Student: A tyrosine sits on a strand of this target, a cystatin from Cyprinoidei fish, near an isoleucine and a leucine. How does a nanobody meet it?

The target sequence is: MNTEMLKCGEWTPEEPITPEEEDICLKMKSDIEKKAGVTFKAYIPLSFRTQLVSGTNHLVKVYVGVGVCVHAMIYEALPCSGRKMTVTGVQHPKIACEPLIPFGH

The starting nanobody is: QLQLVESGGGLVQPGGSLRLSCEASGSVSSIYYEAWYRQAPGKQRELVAWILVDGNTDYADSVKGRFTISRDNAKNTVYLQMNSLRPEDTAIYYCAATREGQRITNPHWGKGTPVTVSS

This is the structural model for those sequences.
Amino acid sequence: MNTEMLKCGEWTPEEPITPEEEDICLKMKSDIEKKAGVTFKAYIPLSFRTQLVSGTNHLVKVYVGVGVCVHAMIYEALPCSGRKMTVTGVQHPKIACEPLIPFGH
Amino acid sequence: QLQLVESGGGLVQPGGSLRLSCEASGSVSSIYYEAWYRQAPGKQRELVAWILVDGNTDYADSVKGRFTISRDNAKNTVYLQMNSLRPEDTAIYYCAATREGQRITNPHWGKGTPVTVSS
């Protein structure tokens, strides 16, 4: 346990991508494209934030080329669910240096 | 067969500058992401700076305004210009590169080049 763990319901600080979050971004690519209304030719997961709820919200920043990112909200249900992840919202286009700010839609 | 060789590390006084180089050879044409990481004794390796194939860059907050990443495509070399060095910058600096089909979190690594900032 480290002192950096956030309480339930709080968003973590923006962190560089990890293997686990990269895997989530890659698995959810087509769902993110559907919500964004575009197929991405470049797709490079860069960073993320998480929020513990009844499950986990993942807010991810993915570089999609030409100085542009997509920000996506992915809900991961508790481990006991069979099919666990849903893209609940996207923001596109975003500039690449734009910080991850939680959003509801 | 991608190979990465870092150079330019050394001993420098606080406030000084160093320029690290990372020369790539072999299968370089599919590289899309290059980065510098560092690891101080007893600490986890941390991302310092990265550069994408299209030239987009970013930095860790602790080094913004002091460090600059750049690339010379003709030489297949990525640089880290480190200015206003502090003792806290003391670490082994590693170059990393990711090719198409690889994950950013599982890159090719260089051997590292040590940097010591001490009076």
């Amino acid at each position: 346990m480290n002192t950096e763990m956030l309480k339930c319901g709080e968003w973590t600080p923006e962190e560089p991508i990890t293997p686990e979050e990269e895997d989530i971004c890659l698995k959810m690519k087509s769902d993110i494209e559907k919500k964004a209304g575009v197929t991405f030719k470049a797709y490079i997961p860069l960073s993320f934030r998480t929020q513990l709820v009844s499950g986990t919200n993942h807010l991810v920043k993915v570089y999609v080329g030409v100085g542009v990112c997509v920000h996506a909200m992915i809900y991961e249900a508790l481990p006991c669910s069979g099919r666990k992840m849903t893209v609940t919202g996207v923001q596109h286009p975003k500039i690449a240096c734009e910080p991850l700010i939680p959003f509801g839609h | 067969q991608l190979q990465l060789v870092e150079s330019g590390g050394g001993l420098v006084q606080p406030g000084g500058s160093l320029r690290l180089s990372c020369e790539a050879s072999g299968s370089v044409s599919s590289i899309y992401y290059e980065a510098w990481y560092r690891q101080a004794p007893g600490k986890q390796r941390e991302l310092v700076a990265w550069i994408l194939v299209d030239g987009n860059t970013d930095y860790a907050d602790s080094v913004k305004g002091r460090f600059t990443i750049s690339r010379d495509n003709a030489k297949n070399t990525v640089y880290l210009q480190m200015n206003s060095l502090r003792p806290e910058d003391t670490a082994i600096y590693y170059c990393a590169a990711t090719r198409e089909g690889q994950r950013i979190t599982n890159p090719h690594w260089g051997k590292g080049t040590p940097v010591t900032v001490s009076s």

Tutor: All structures and binding outcomes here are computed, not measured. Numbering sequentially along each chain, that tyrosine is Tyr63, and the binder's CDR2 loop rests against it. CDR1 touches the target's strand residues Ile44 and Leu46, while CDR3 reaches a helix carrying Glu22 and Asp23.

Student: Would methionine in place of the binder's Ile104 tighten or loosen the grip?

Tutor: Loosen it, the predictions say. This CDR3 isoleucine nestles against target Ile17, Ile44 and Leu46, with a backbone hydrogen bond to Glu22. Methionine yields no reliable binding arrangement, which suggests that hydrophobicity alone is insufficient. The start remains the incumbent, our best design so far.

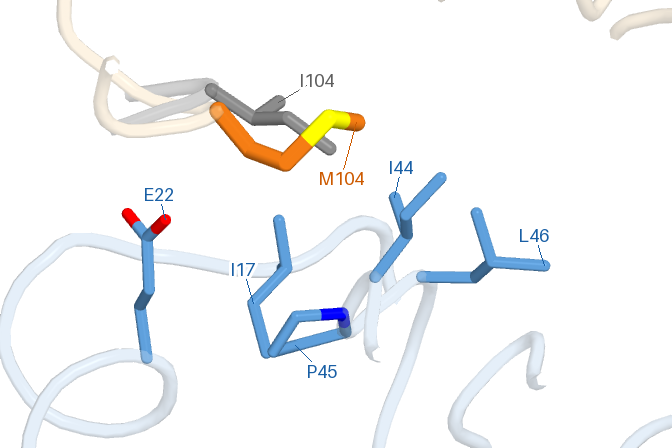
Methionine (orange) in place of Ile104 (gray), with target residues in blue, including Ile17, Glu22, Ile44 and Leu46. Here and below, any dashes link polar atoms that lie close in one sampled model; some don't hold up in repeat predictions, and the text doesn't count them.

Student: Would tyrosine in place of Asp54, in CDR2, be worth keeping?

Tutor: Not especially; predicted binding barely changes. Aspartate both touches and hydrogen-bonds to target Tyr63. Tyrosine gives up the bond but keeps the packing, which may compensate. The incumbent stays.

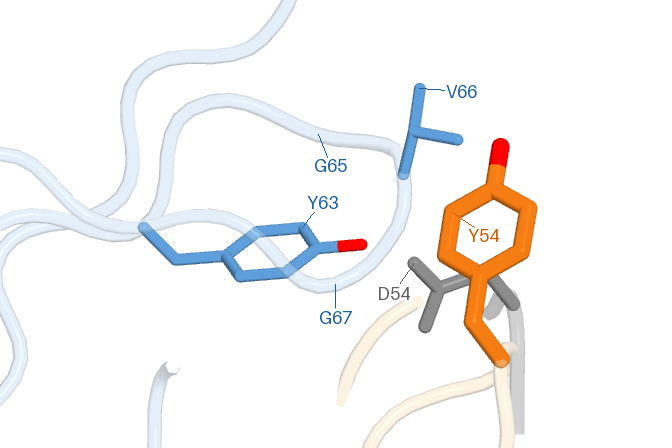
Tyrosine in place of Asp54, near target Tyr63 and Val66.

Student: Characterise the effect of serine in place of Tyr32 together with phenylalanine in place of Leu52.

Tutor: Neutral: modelled binding is about the same, so neither is kept. In CDR1, serine only grazes target Ile44, where tyrosine packs. In CDR2, phenylalanine extends leucine's contact with target Tyr63 to Ile44 and Leu46. Binder Asp54 and Asn56 gain hydrogen bonds, while framework Leu47 and Trp50 lose target Pro16 and Leu46. Gains and losses may cancel.

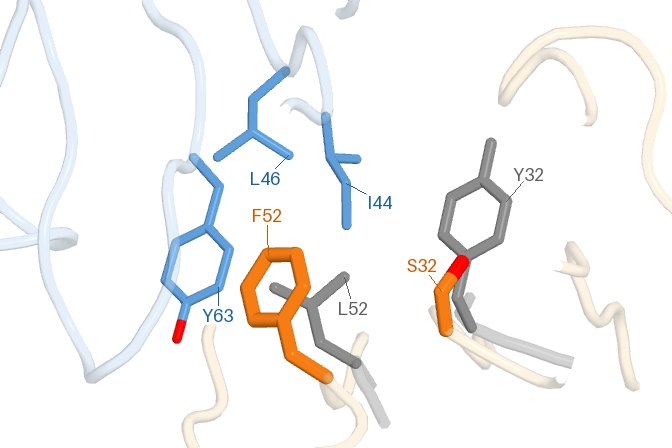
Serine in place of Tyr32 and phenylalanine in place of Leu52, with target Ile44, Leu46 and Tyr63.

Student: Would proline in place of Ile104 tighten or loosen the hold?

Tutor: Loosen it greatly, by prediction, with no dependable pose left. Proline lacks an amide hydrogen and constrains the loop, so it plausibly disrupts both the backbone bond to target Glu22 and isoleucine's hydrophobic packing.

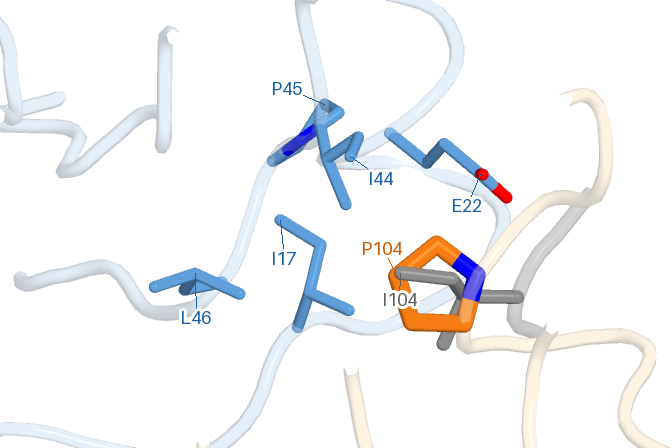
Proline in place of Ile104, with target Ile17, Glu22, Ile44 and Leu46.

Student: Is lysine in place of Tyr33 worth adopting?

Tutor: No, computed binding declines. This CDR1 tyrosine leans on target Leu46, and the lysine design cannot be placed with confidence. A charged side chain probably makes a poor partner for that leucine.

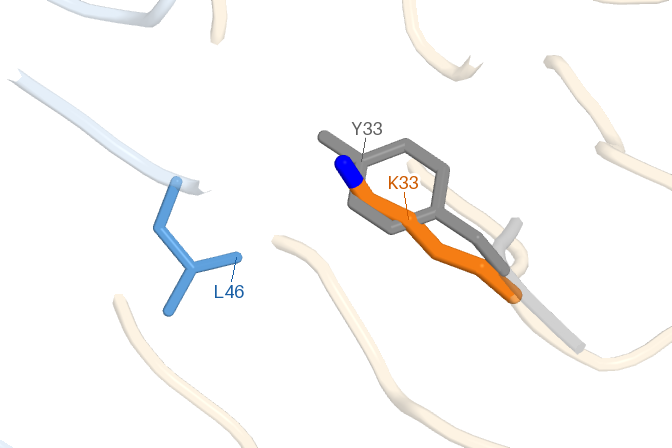
Lysine in place of Tyr33, beside target Leu46.

Student: How would you characterise glutamine in place of Glu34 plus threonine in place of Asn56?

Tutor: Favourable: predicted binding improves, and this becomes the incumbent. CDR1 position 34 has no lasting target contact either way. CDR2 position 56 moves from the target's loop residue Ala96 to Tyr63. Threonine's methyl group may suit that ring, but the mutations arrive together, so neither can take the credit.

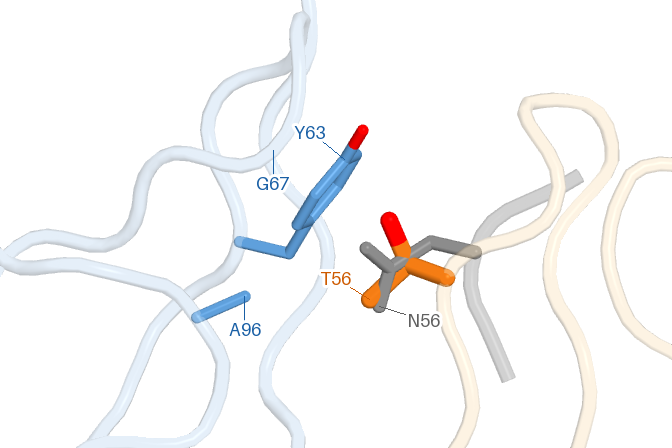
Threonine in place of Asn56, with target Tyr63, Gly67 and Ala96.

Student: Does tyrosine in place of Val53 tighten or loosen the grip?

Tutor: It tightens it in the model, and is carried forward. Valine at this CDR2 position makes no steady contact, whereas tyrosine reaches target Ala42 and Ile44, apparently covering more nonpolar surface. Binder Leu52 also gains packing against Ile44, Asp54 against Tyr63, and Thr105 gains a backbone hydrogen bond to Glu22.

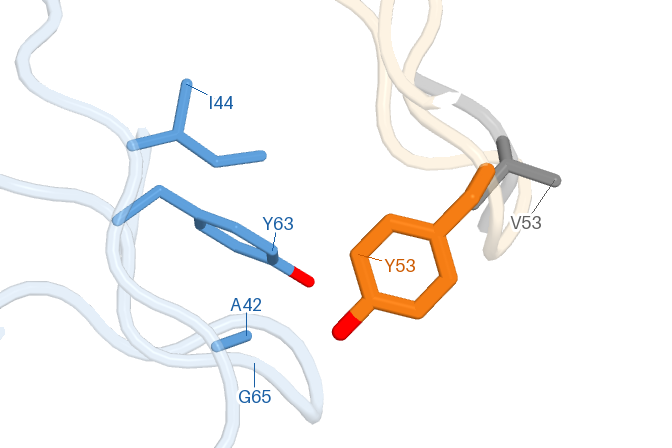
Tyrosine in place of Val53, with target Ala42, Ile44 and Tyr63.

Student: Would isoleucine in place of that Tyr53 be worth keeping?

Tutor: No, binding is expected to decline. Isoleucine loses target Ala42 and Ile44, perhaps for lack of reach. Binder Leu52 and Asp54 shed their added packing, and Thr56 loses a hydrogen bond to target Tyr63. A new bond from Asp54 to the target's Gly67 backbone seems not to compensate.

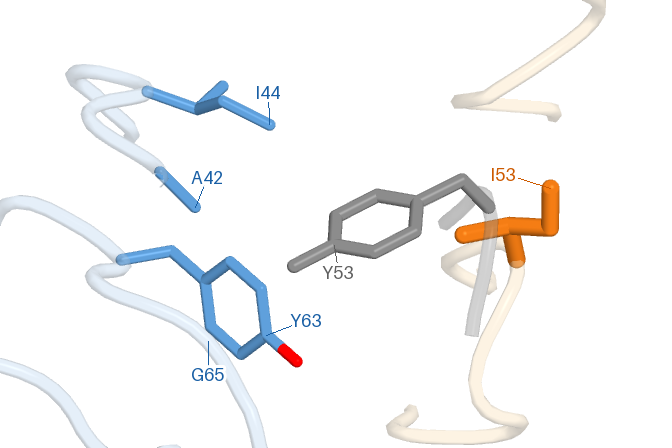
Isoleucine in place of Tyr53, with target Ala42, Ile44 and Tyr63.

Student: What is the effect of isoleucine in place of Tyr32?

Tutor: Favourable: modelled binding improves, giving a new incumbent. Both side chains lie against target Ile44, and binder Leu52 loses its contact there, so the contacts don't explain the gain.

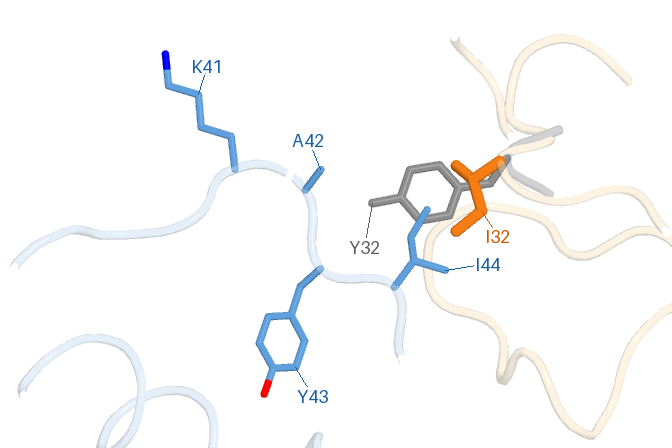
Isoleucine in place of Tyr32, near target Ala42, Tyr43 and Ile44.

Student: Would leucine in place of Arg103 tighten or loosen things?

Tutor: Neither, likely, going by the predictions. This CDR3 arginine lies along Glu22 and Leu26 of the target helix and forms a salt bridge with Asp23. Leucine keeps only the Glu22 contact, so the bridge looks dispensable. Arginine stays.

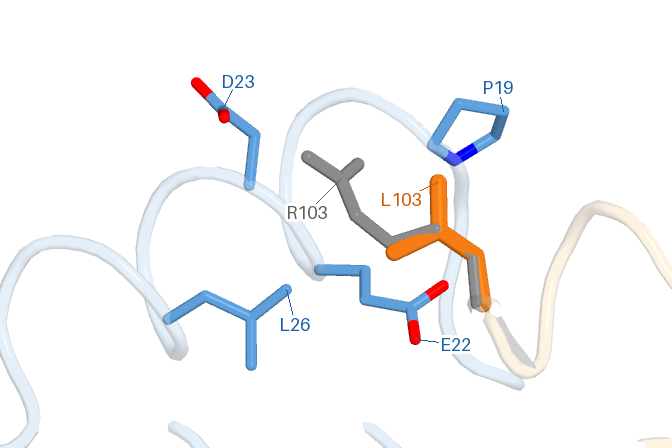
Leucine in place of Arg103, with target Glu22, Asp23 and Leu26.

Student: Is leucine in place of Ile32 worth adopting?

Tutor: Not especially; computed binding hardly moves. Leucine merely brushes target Ile44, where isoleucine sits closely, but that difference appears to cost little. Isoleucine remains.

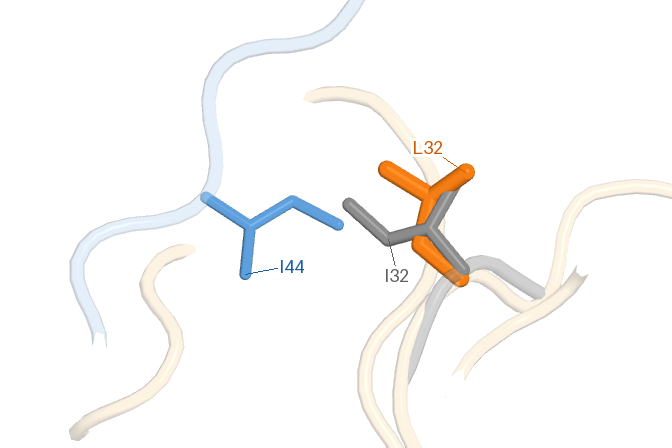
Leucine in place of Ile32, beside target Ile44.

Student: Characterise serine in place of Asp54 combined with isoleucine in place of Thr105.

Tutor: Strongly unfavourable: predicted binding suffers, and no trustworthy pose emerges. In the incumbent, Asp54 hydrogen-bonds to target Tyr63, while CDR3's Thr105 touches target Ile17, Thr18, Pro19 and Glu22, bonding to that glutamate through backbone and side chain. Losing threonine's hydroxyl could matter, but neither mutation is tested alone.

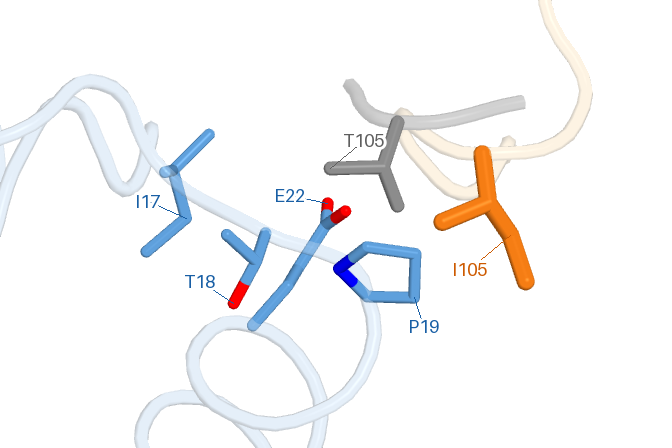
Isoleucine in place of Thr105, overlaid on the incumbent's pose, with target Ile17, Thr18, Pro19 and Glu22.

Student: Would valines in place of both Tyr53 and Thr56 tighten or loosen the grip?

Tutor: Probably neither, in the model, so the incumbent stands. Position 53 loses target Ala42, Ile44 and Tyr63, and position 56 still touches Tyr63 but without its hydrogen bond. Given tyrosine's earlier benefit, the contacts leave this unexplained. Val56, or the Ile32 now present, might offset the loss.

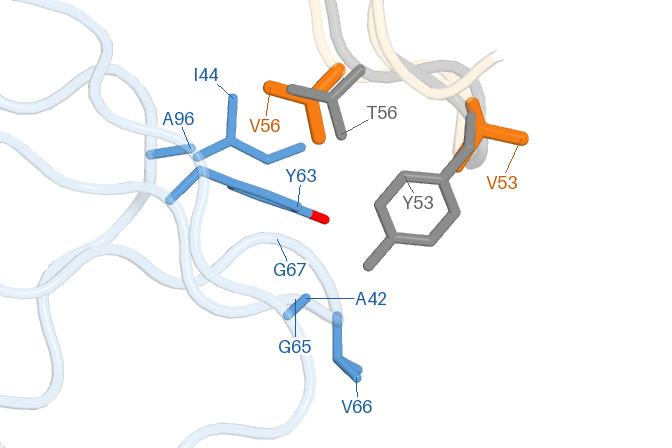
Valines in place of Tyr53 and Thr56, with target Ala42, Ile44, Tyr63 and Ala96.

Student: Would tryptophan in place of Tyr53, with glutamate in place of Arg103, be worth keeping?

Tutor: No, predicted binding falls steeply, with no credible pose. Glutamate would trade the salt bridge for likely repulsion from target Glu22 and Asp23, and tryptophan might crowd the patch around target Ile44. Either or both could be responsible.

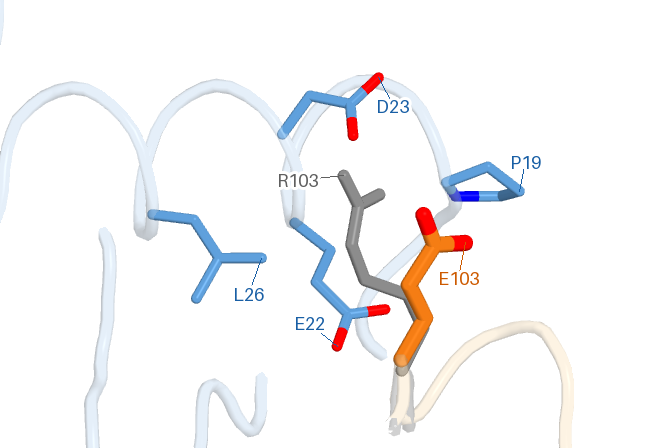
Glutamate in place of Arg103, overlaid on the incumbent's pose, with target Glu22, Asp23 and Leu26.

Student: What effect does tryptophan in place of Ile104 have?

Tutor: A very unfavourable one: modelled binding suffers badly, and the nanobody's placement becomes uncertain. The incumbent's isoleucine fits among target Ile17, Glu22 and Ile44, where a large indole ring presumably lacks room.

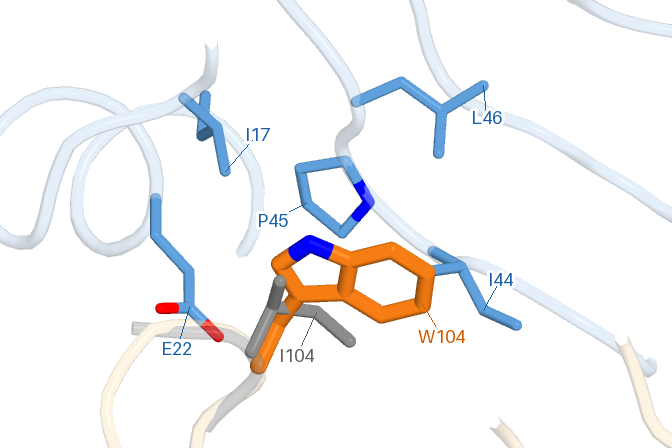
Tryptophan in place of Ile104, with target Ile17, Glu22, Ile44 and Leu46.

Student: Would leucine in place of Asp54 tighten or loosen the hold?

Tutor: Loosen it sharply, the predictions say. Leucine leaves target Tyr63 for Val66. Binder Tyr53 loses Ala42 and Ile44, and Thr56 its hydrogen bond to Tyr63. Since tyrosine is tolerated at 54 in the starting design, the trouble may be disturbed CDR2 packing more than the missing aspartate bond.

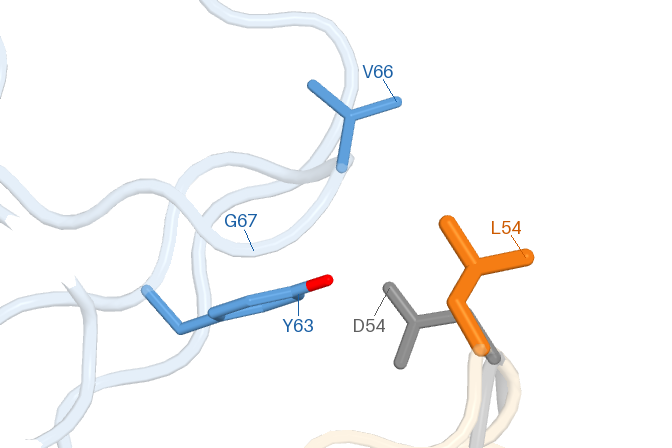
Leucine in place of Asp54, with target Tyr63, Val66 and Gly67.

Student: Which design comes out best overall?

Tutor: The one with isoleucine in place of Tyr32, glutamine in place of Glu34, tyrosine in place of Val53 and threonine in place of Asn56. It is predicted to bind far better than the start, with moderate confidence in its interface.

Its sequence is: QLQLVESGGGLVQPGGSLRLSCEASGSVSSIIYQAWYRQAPGKQRELVAWILYDGTTDYADSVKGRFTISRDNAKNTVYLQMNSLRPEDTAIYYCAATREGQRITNPHWGKGTPVTVSS

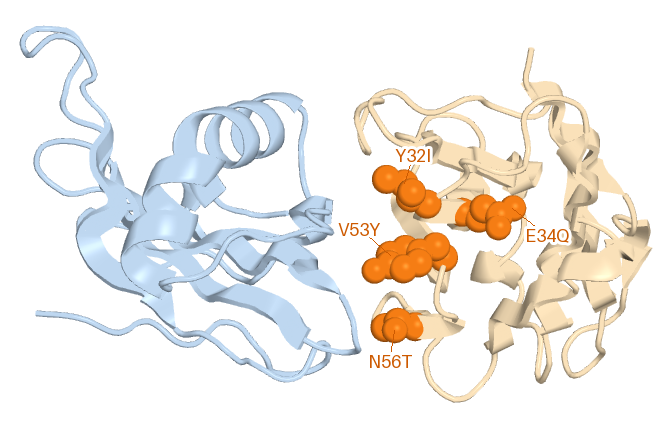
The final complex, with the target pale blue, the binder pale orange and side chains differing from the start as orange spheres.

Student: So what does this target want from a binder?

Tutor: The predictions favour a CDR3 with compact, branched Ile104 between the target's helix and strand, and Thr105 hydrogen-bonding to Glu22. Binder position 103 accepts arginine or leucine. Over the target's strands, they favour isoleucine or leucine at binder position 32 and tyrosine at 53, although valines at 53 and 56 together do about as well. Positions 54 and 56 should stay against target Tyr63, as aspartate and threonine do, while framework Leu47 and Trp50 cover target Pro16 and Leu46.

They disfavour methionine, proline or tryptophan at 104, lysine at 33, isoleucine at 53 and leucine at 54. They also argue against pairing Ser54 with Ile105, or Trp53 with Glu103, which brings another negative charge to the target's acidic helix.